Fitting an antibody to an archaeal dehydratase

How does an antibody grip a surface where charged side chains, which favor water, lie among hydrophobic patches and exposed backbone? That is the problem posed by this site on a putative pterin-4-alpha-carbinolamine dehydratase from Archaea. All structures and outcomes here are computed, so treat them as plausible estimates rather than measurements.

The target, possibly one domain of the protein: MSDKEVLSEDEITEKLGELRIWGVESLDQDRLVCRVEFDNYRDAVFFASGVFSLAEKQFHHPEVKVEYGAVSIDLYTHDAEGLTEKDFELAEKIEELVGDTDWS

The starting antibody Fv: VH: QVQLVQSGAEVKKPGSSVKVSCKASGYDEGYYYTSWVRQAPGQGLEWIGGIIAGFRIKNYNAKFQGRVTITVDKSTTTAYMELSSLRSEDTAVYFCARDSSEKNYQGMDVWGQGTTVTVSS VL: DIQMTQSPSSLSASVGDRVTITCKASQSFILLFAWYQQKPGKAPKFLIYATKKRASGVPDRFSGSGSGTDFTLTISSLQPEDFATYFCQQHLNFRWTFGQGTKLEIK

Modelled complex:
Amino acid sequence: MSDKEVLSEDEITEKLGELRIWGVESLDQDRLVCRVEFDNYRDAVFFASGVFSLAEKQFHHPEVKVEYGAVSIDLYTHDAEGLTEKDFELAEKIEELVGDTDWS
Amino acid sequence: QVQLVQSGAEVKKPGSSVKVSCKASGYDEGYYYTSWVRQAPGQGLEWIGGIIAGFRIKNYNAKFQGRVTITVDKSTTTAYMELSSLRSEDTAVYFCARDSSEKNYQGMDVWGQGTTVTVSS
Amino acid sequence: DIQMTQSPSSLSASVGDRVTITCKASQSFILLFAWYQQKPGKAPKFLIYATKKRASGVPDRFSGSGSGTDFTLTISSLQPEDFATYFCQQHLNFRWTFGQGTKLEIK
């Protein structure tokens, strides 16, 4: 366990400022959350599959909910008292996956 | 020369809809959160909703859910906010605003000039 | 959602005065607090972000502080151009809320 990896509020603010799709939810512990919309279930499942692959590669596993036209992701370190660098590392990779599906 | 330019003032009757446009220039709008905020005469600011089209993110204030639609037209770099079932209480100046460029969750650093919508019989 | 309550709702002060405006959140949250200045007929202007950091071009006389549920904006020496309405704002997971505003008038 890496309690030493819990980020300060200033570090969280800086890292959030580099991300576009991620919000913070303050429940029983702070977590990174996003909800990404899709035109159909197939594209949602395809994106979720990419998330699962990234999670396994980074060995850091989010909670993922697949809806007909959306994927919701909750990302936190279960046994930590706050957000960690691993949370933000995976969040960045997931965001790159969304951006690569090509607005332009 | 980042700027947001909004459509002109509207006068509407109760029960109708209004669609306000917000044209972005000087940046790639699809990669930034664009919010809609309104201000009734003599009142404060009220967030309506927002969108990052290129990242498939869209959010609405629960108060407006069901009668607001926010979209972006990529080809014209123009965001739209449509509010339906208008009431006199919807009389306000409507602003679009961009969240801080690479510093999401920091605040709305670029604002459109505002669009006055008047709802009256 | 988090409600933001500003006080006072209006304030009269003289040039050179130290002015403090407060904003109280209905619950505690992390990190995401901003202040805006708005002059009549204009869009709001981004003033303070991350509770205490000044936006680009904002004079040193403006400062922000706070934690938990209590936040303040301070103008250390009021200038004539500071006559405006000030709004606080917070954000939690794409849910933005504003305080009701504080109108600052010059005596």

Numbering runs sequentially along each chain, following no antibody scheme. Antibody residues are marked heavy or light, and all others belong to the target. Each round mutates the best design so far, the incumbent.

What is the predicted binding outcome of heavy G30Y with heavy R56S? Result: impaired binding. Heavy Arg56 lies against Val36, Glu37 and Phe38 and forms a backbone hydrogen bond with Glu37, whereas serine only grazes that strand. Heavy Tyr30 finds no steady partner. The lost strand contact is the likelier cause, though neither mutation is tested alone.

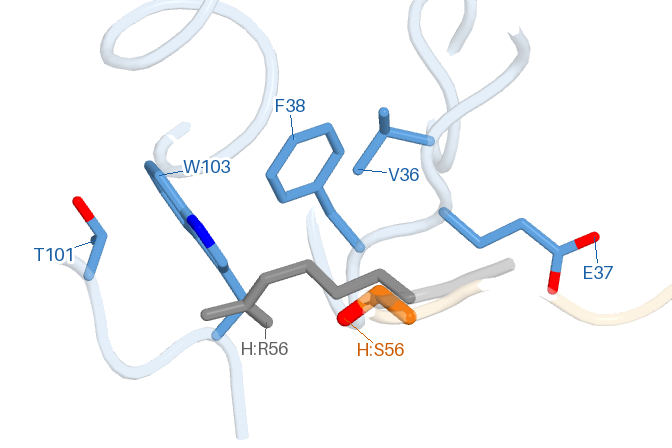
Heavy R56S beside Val36, Glu37 and Phe38, with the old side chain gray, the new one orange and target residues blue. In every panel, a dashed line is a polar contact in that particular model; some don't hold up in repeat predictions, and the text doesn't count them.

Would heavy F55Y with heavy I57V help or hurt the interaction? Result: help, by prediction, and the pair is carried forward. Heavy Tyr55 keeps the ring's contacts with Arg20, Ile21, Glu95 and Val98, and the smaller heavy Val57 still reaches Ile21. A hydroxyl may suit these partly charged surroundings. Heavy Asn104 also gains a hydrogen bond to the Gly17 backbone.

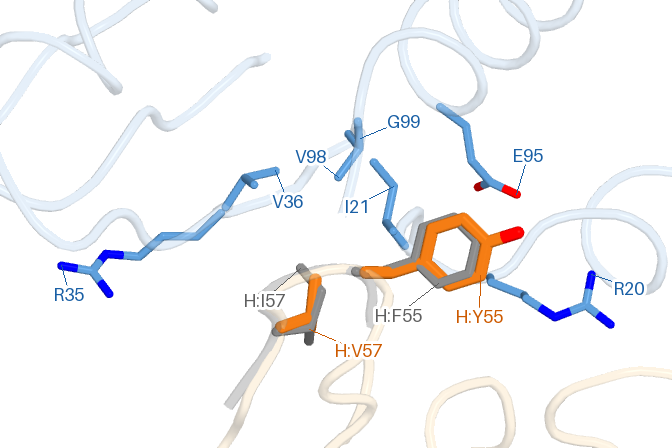
Heavy F55Y and I57V near Arg20, Ile21, Glu95 and Val98.

Does the variant with heavy N104G and Q106H outperform the incumbent? Result: no, it is predicted to underperform. Glycine gives up the hydrogen bonds from heavy Asn104 to the Gly17 and Leu19 backbone, and heavy Lys103 loses its salt bridges to Glu14 and Glu18. New contacts, including heavy His106 against Gly17, apparently do not compensate.

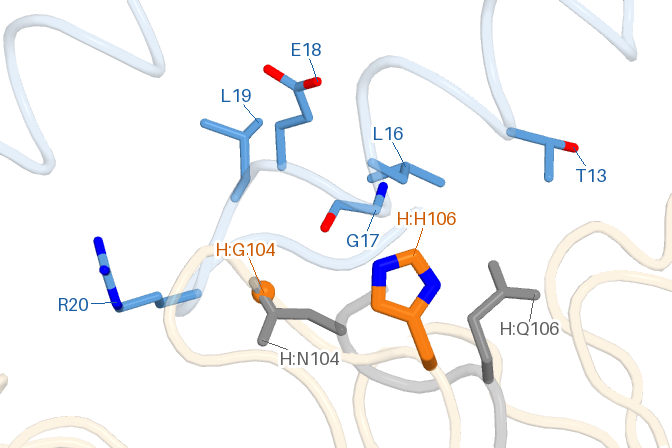
Heavy N104G and Q106H near Gly17, Glu18 and Leu19.

How does binding fare with heavy A53M, V57Y and Q106S? Result: it is predicted to be greatly impaired. In the incumbent, heavy Ala53 meets Trp103, heavy Val57 meets Ile21, and heavy Gln106 grazes Thr13. The variant cannot be placed reliably, so crowding by the larger side chains is only a guess.

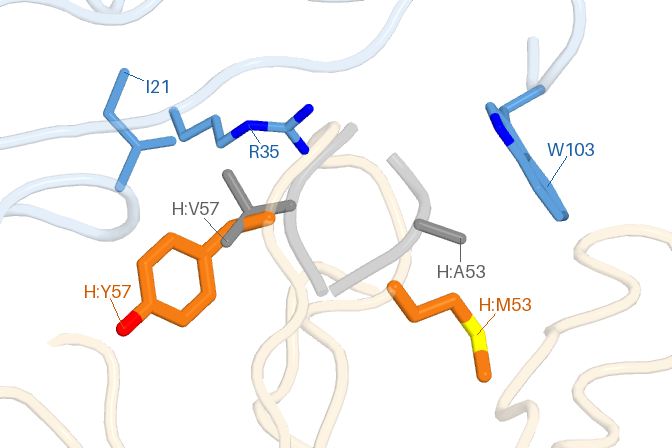
Heavy V57Y and A53M, laid onto the incumbent's pose, near Ile21, Arg35 and Trp103.

Would heavy V57N with light I30Y help or hurt? Result: hurt, in the prediction. Heavy Asn57 retains the Ile21 contact, while light Tyr30 keeps Glu9 and Ile12, reaches Val24 and hydrogen-bonds to Asp30. Elsewhere, Trp103 trades heavy Ala53, Val72 and Lys74 for heavy Arg56. The local gains do not explain the decline.

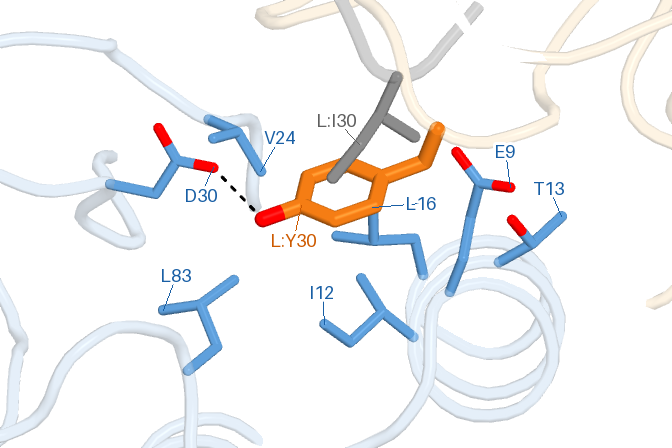
Light I30Y among Glu9, Ile12, Val24 and Asp30.

Does pairing light I30Y with heavy Q106H beat the incumbent? Result: no, they are predicted to perform alike, and the incumbent stays. Light Tyr30 again bonds to Asp30 and adds Leu16 and Val24, while heavy His106 merely brushes Gly17. The loss of the heavy Lys103 salt bridges may offset those gains.

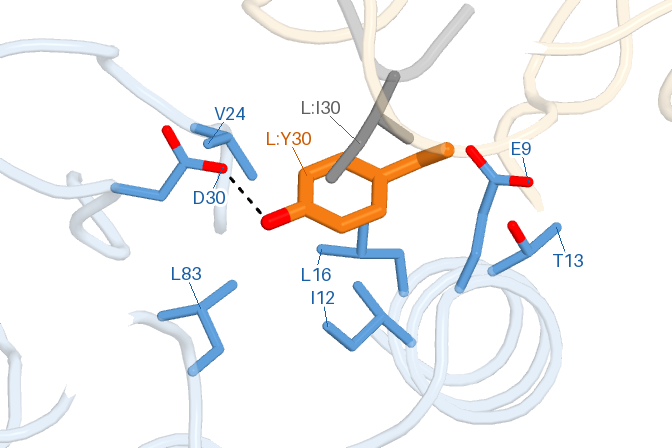
Light I30Y beside Ile12, Leu16, Val24 and Asp30.

What happens to binding with heavy K58H and light F94I? Result: a large predicted loss. Heavy His58 hydrogen-bonds to Glu37, which lysine only grazed, and light Ile94 keeps Ile21 and Trp22. However, heavy Tyr55 loses Glu95 and heavy Arg56 loses Val36. The damage may be indirect, but the contacts do not account for its size.

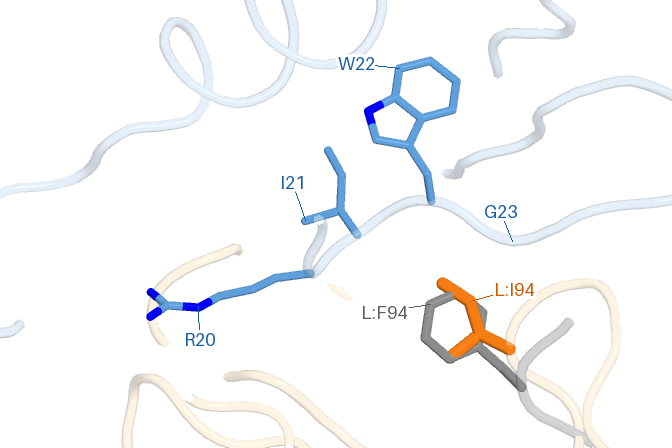
Light F94I next to Ile21, Trp22 and Gly23.

Would heavy Y31K, heavy G54K and light I30Y together help or hurt? Result: they are predicted to help, and this becomes the incumbent. Heavy Lys54 rests against Gly99, and light Tyr30 again adds Val24 and the bond to Asp30, although heavy position 31 loses its backbone hydrogen bond to Arg20. Extra positive charge may suit this acidic target, but the credit belongs to the set.

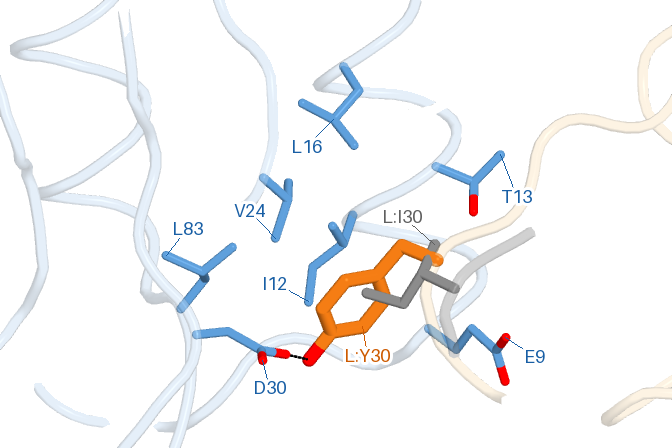
Light I30Y with Glu9, Ile12, Val24 and Asp30.

Does the variant with heavy K58T and light N93Y outperform the incumbent? Result: no, predicted binding is similar. Heavy Thr58 replaces packing against Glu37 with a hydrogen bond. Light Tyr93 keeps Val24 but gives up Gly23 and a hydrogen bond to Glu25. These exchanges seem either minor or balanced.

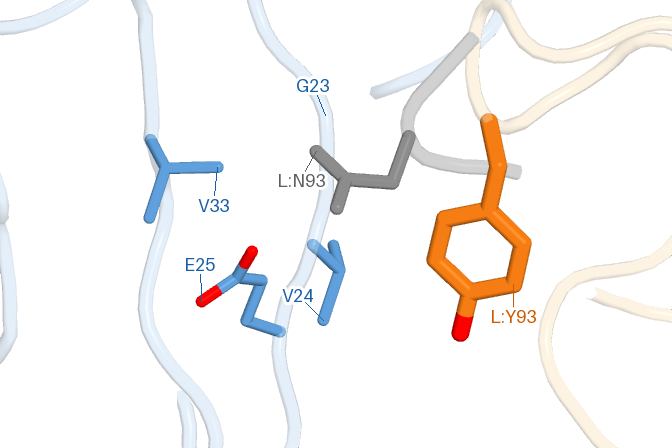
Light N93Y near Gly23, Val24 and Glu25.

How do heavy Y55Q, heavy K58N and light L31K affect binding? Result: they impair it severely, by prediction. Heavy Tyr55 spans Arg20, Ile21, Glu95, Val98 and Gly99, of which glutamine keeps only Ile21, and heavy Asn58 hardly reaches Glu37. Light Lys31 gains a salt bridge to Asp10, but this probably cannot replace the ring's broad packing.

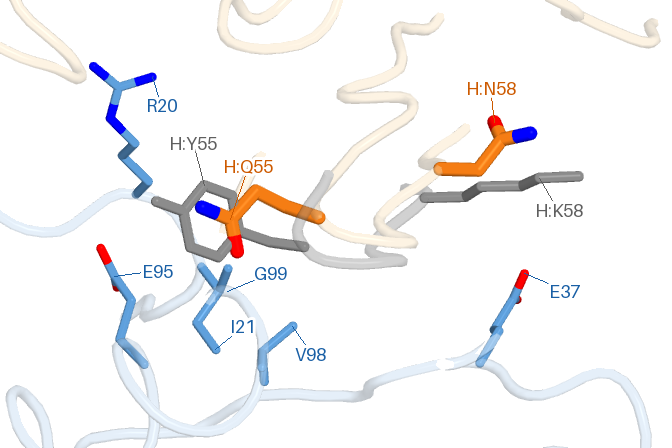
Heavy Y55Q and K58N near Arg20, Ile21, Glu37 and Val98.

Would heavy K54A, V57N and K58I help or hurt? Result: they are expected to hurt. Heavy Ala54 and Ile58 loosen the contacts the lysines made with Gly99 and Glu37. Heavy Asn57 exchanges Val36 packing for a hydrogen bond to the Arg35 backbone. Removing positive charge near an acidic surface is one plausible cost.

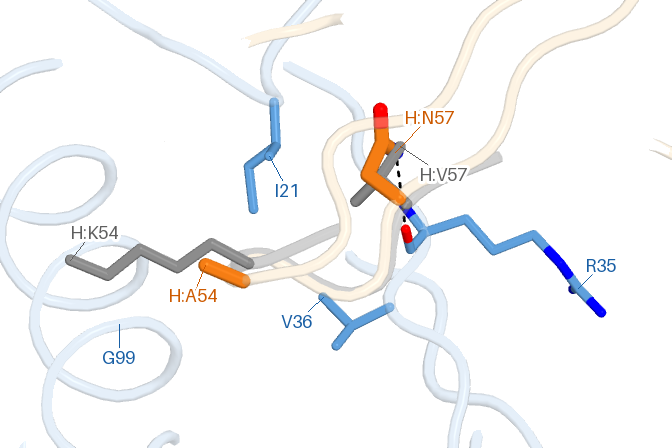
Heavy V57N and K54A near Ile21, Arg35, Val36 and Gly99.

Does heavy Y33R with heavy V57N outperform the incumbent? Result: yes, in the prediction, and both are carried forward. Heavy Arg33 hydrogen-bonds to the Arg20 backbone, where tyrosine had no steady contact. Heavy Asn57 keeps Ile21 and bonds to the Arg35 backbone. Since that asparagine also appears in losing variants, its value may depend on its companions.

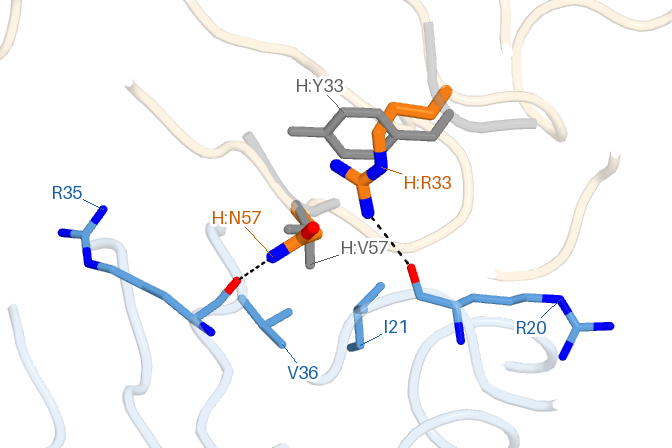
Heavy V57N and Y33R beside Arg20, Ile21 and Arg35.

What is the binding outcome of heavy I52V, K58I and Q106H? Result: essentially unchanged, as modelled. Heavy Ile58 touches Glu37 without the former salt bridge, heavy His106 gains Gly17, and heavy position 52 stays at the margin. The salt bridge therefore looks dispensable.

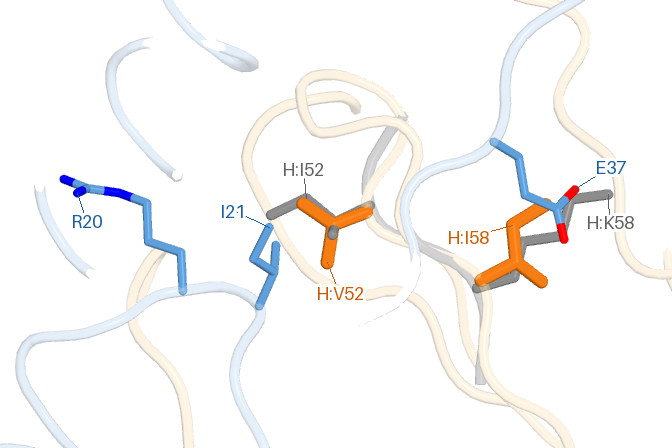
Heavy K58I and I52V near Arg20, Ile21 and Glu37.

Would heavy S101G with heavy Y105A help or hurt? Result: neither, really, by prediction. Heavy position 101 has no steady contact either way. Heavy Ala105 settles against Gly17 with a backbone hydrogen bond where tyrosine only skimmed the surface, yet the added contact brings no evident benefit.

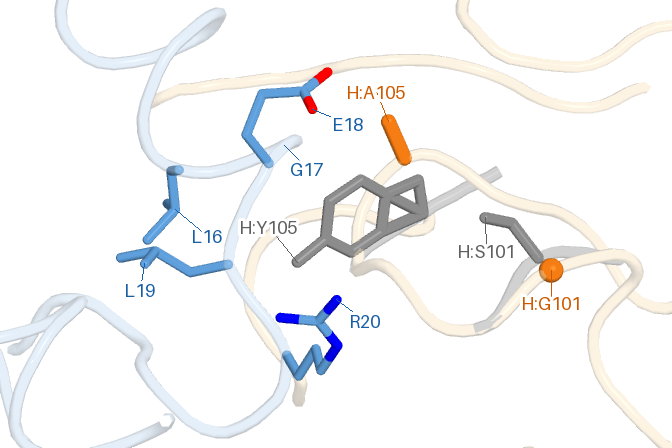
Heavy Y105A and S101G with Gly17, Leu19 and Arg20.

Does heavy K58I with light N93S beat the incumbent? Result: no, their computed binding is alike. The Glu37 salt bridge disappears again, and light Ser93 loses what was only a glancing contact with Val24. Neither original side chain seems to bear much load.

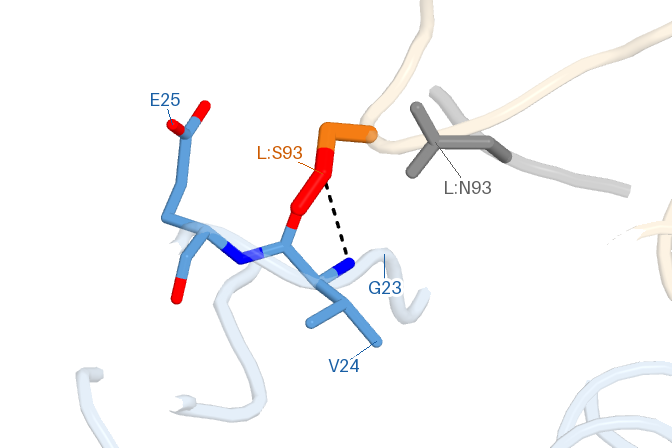
Light N93S near Gly23, Val24 and Glu25, with the old binder laid onto the new pose.

How does binding respond to heavy I52L, K54G and Y105T? Result: it is predicted to fall sharply. Heavy Leu52 gains Arg20 and heavy Thr105 stays peripheral, but heavy Gly54 scarcely reaches Gly99. Nearby, heavy Arg56 loses Val98 and a hydrogen bond to the Glu37 backbone. This suggests a disturbed CDR-H2 loop, without singling out one mutation.

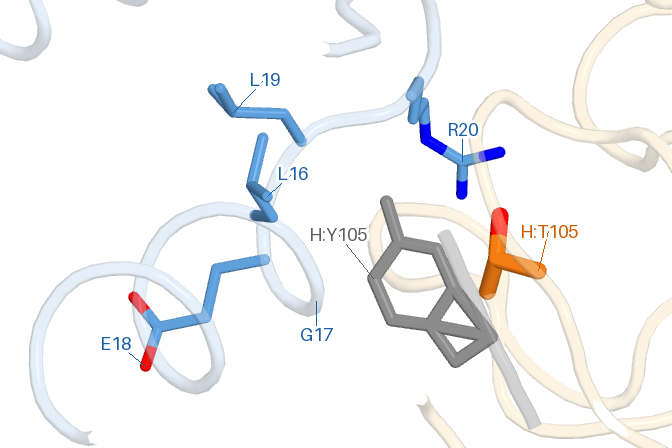
Heavy Y105T near Leu16, Gly17 and Leu19.

Would heavy N104G with heavy Y105A help or hurt? Result: neither, according to the prediction. Both positions only brush the region around Gly17 and Leu19, before and after. Heavy Asn104 has no hydrogen bonds to the target to lose in this incumbent, which may be why glycine is tolerated now.

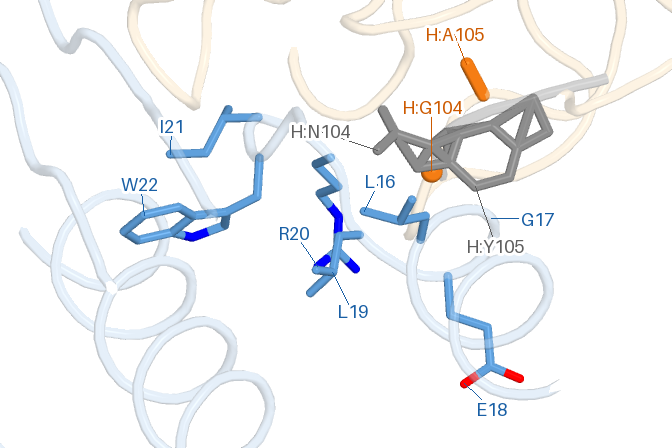
Heavy N104G and Y105A beside Gly17, Glu18, Leu19 and Arg20.

Does the variant with heavy Y55Q, R56D and K58L outperform the incumbent? Result: no, it is predicted to underperform badly. No reliable bound arrangement emerges, so its contacts are unknown. Removing the heavy Tyr55 ring while putting a negative charge where heavy Arg56 meets Glu37 plausibly undermines both packing and electrostatics.

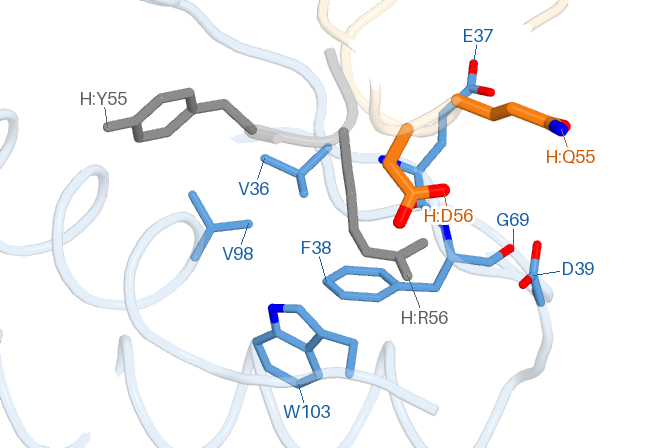
Heavy R56D and Y55Q, laid onto the incumbent's pose, near Glu37, Phe38, Val98 and Trp103.

The best design overall comes from round twelve and is predicted to bind far better than the start, with a confidently modelled interface. It carries heavy Y31K, Y33R, G54K, F55Y and I57N, plus light I30Y.

Its sequence: VH: QVQLVQSGAEVKKPGSSVKVSCKASGYDEGKYRTSWVRQAPGQGLEWIGGIIAKYRNKNYNAKFQGRVTITVDKSTTTAYMELSSLRSEDTAVYFCARDSSEKNYQGMDVWGQGTTVTVSS VL: DIQMTQSPSSLSASVGDRVTITCKASQSFYLLFAWYQQKPGKAPKFLIYATKKRASGVPDRFSGSGSGTDFTLTISSLQPEDFATYFCQQHLNFRWTFGQGTKLEIK

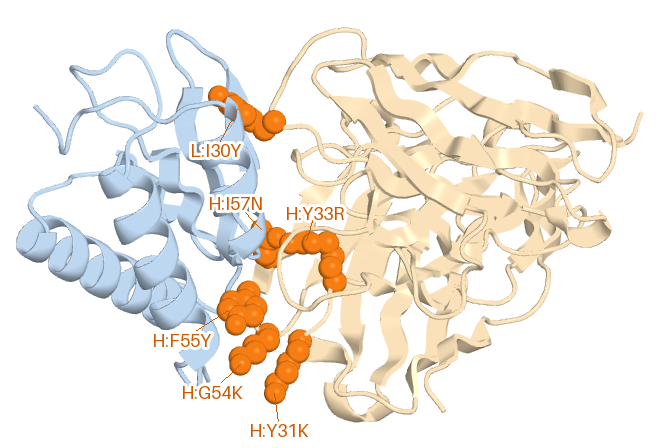
The whole final complex, with the target pale blue, the binder pale orange and side chains that differ from the start as orange spheres.

What, then, does this target want? The predictions favor an interface centred on CDR-H2: an aromatic ring, preferably tyrosine, at heavy 55 to bridge Arg20 and Ile21 to the helix bearing Val98, and arginine at heavy 56 along Glu37 and Phe38. Lysine at heavy 54 supports them beside Gly99. In combination, the predictions also favor donors to exposed backbone, arginine at heavy 33 and asparagine at heavy 57. Tyrosine at light 30 covers Ile12 and Val24 while bonding to Asp30, though its benefit depends on the accompanying mutations.

Heavy 58, heavy 104 to 106 and light 93 accept some substitutions in the later designs, without predicted gain. The changes to avoid, each seen only alongside others, are losing the ring at heavy 55 or light 94, shortening or reversing the charge of heavy Arg56, stripping heavy Lys54, and adding bulk at heavy 53 and 57 together.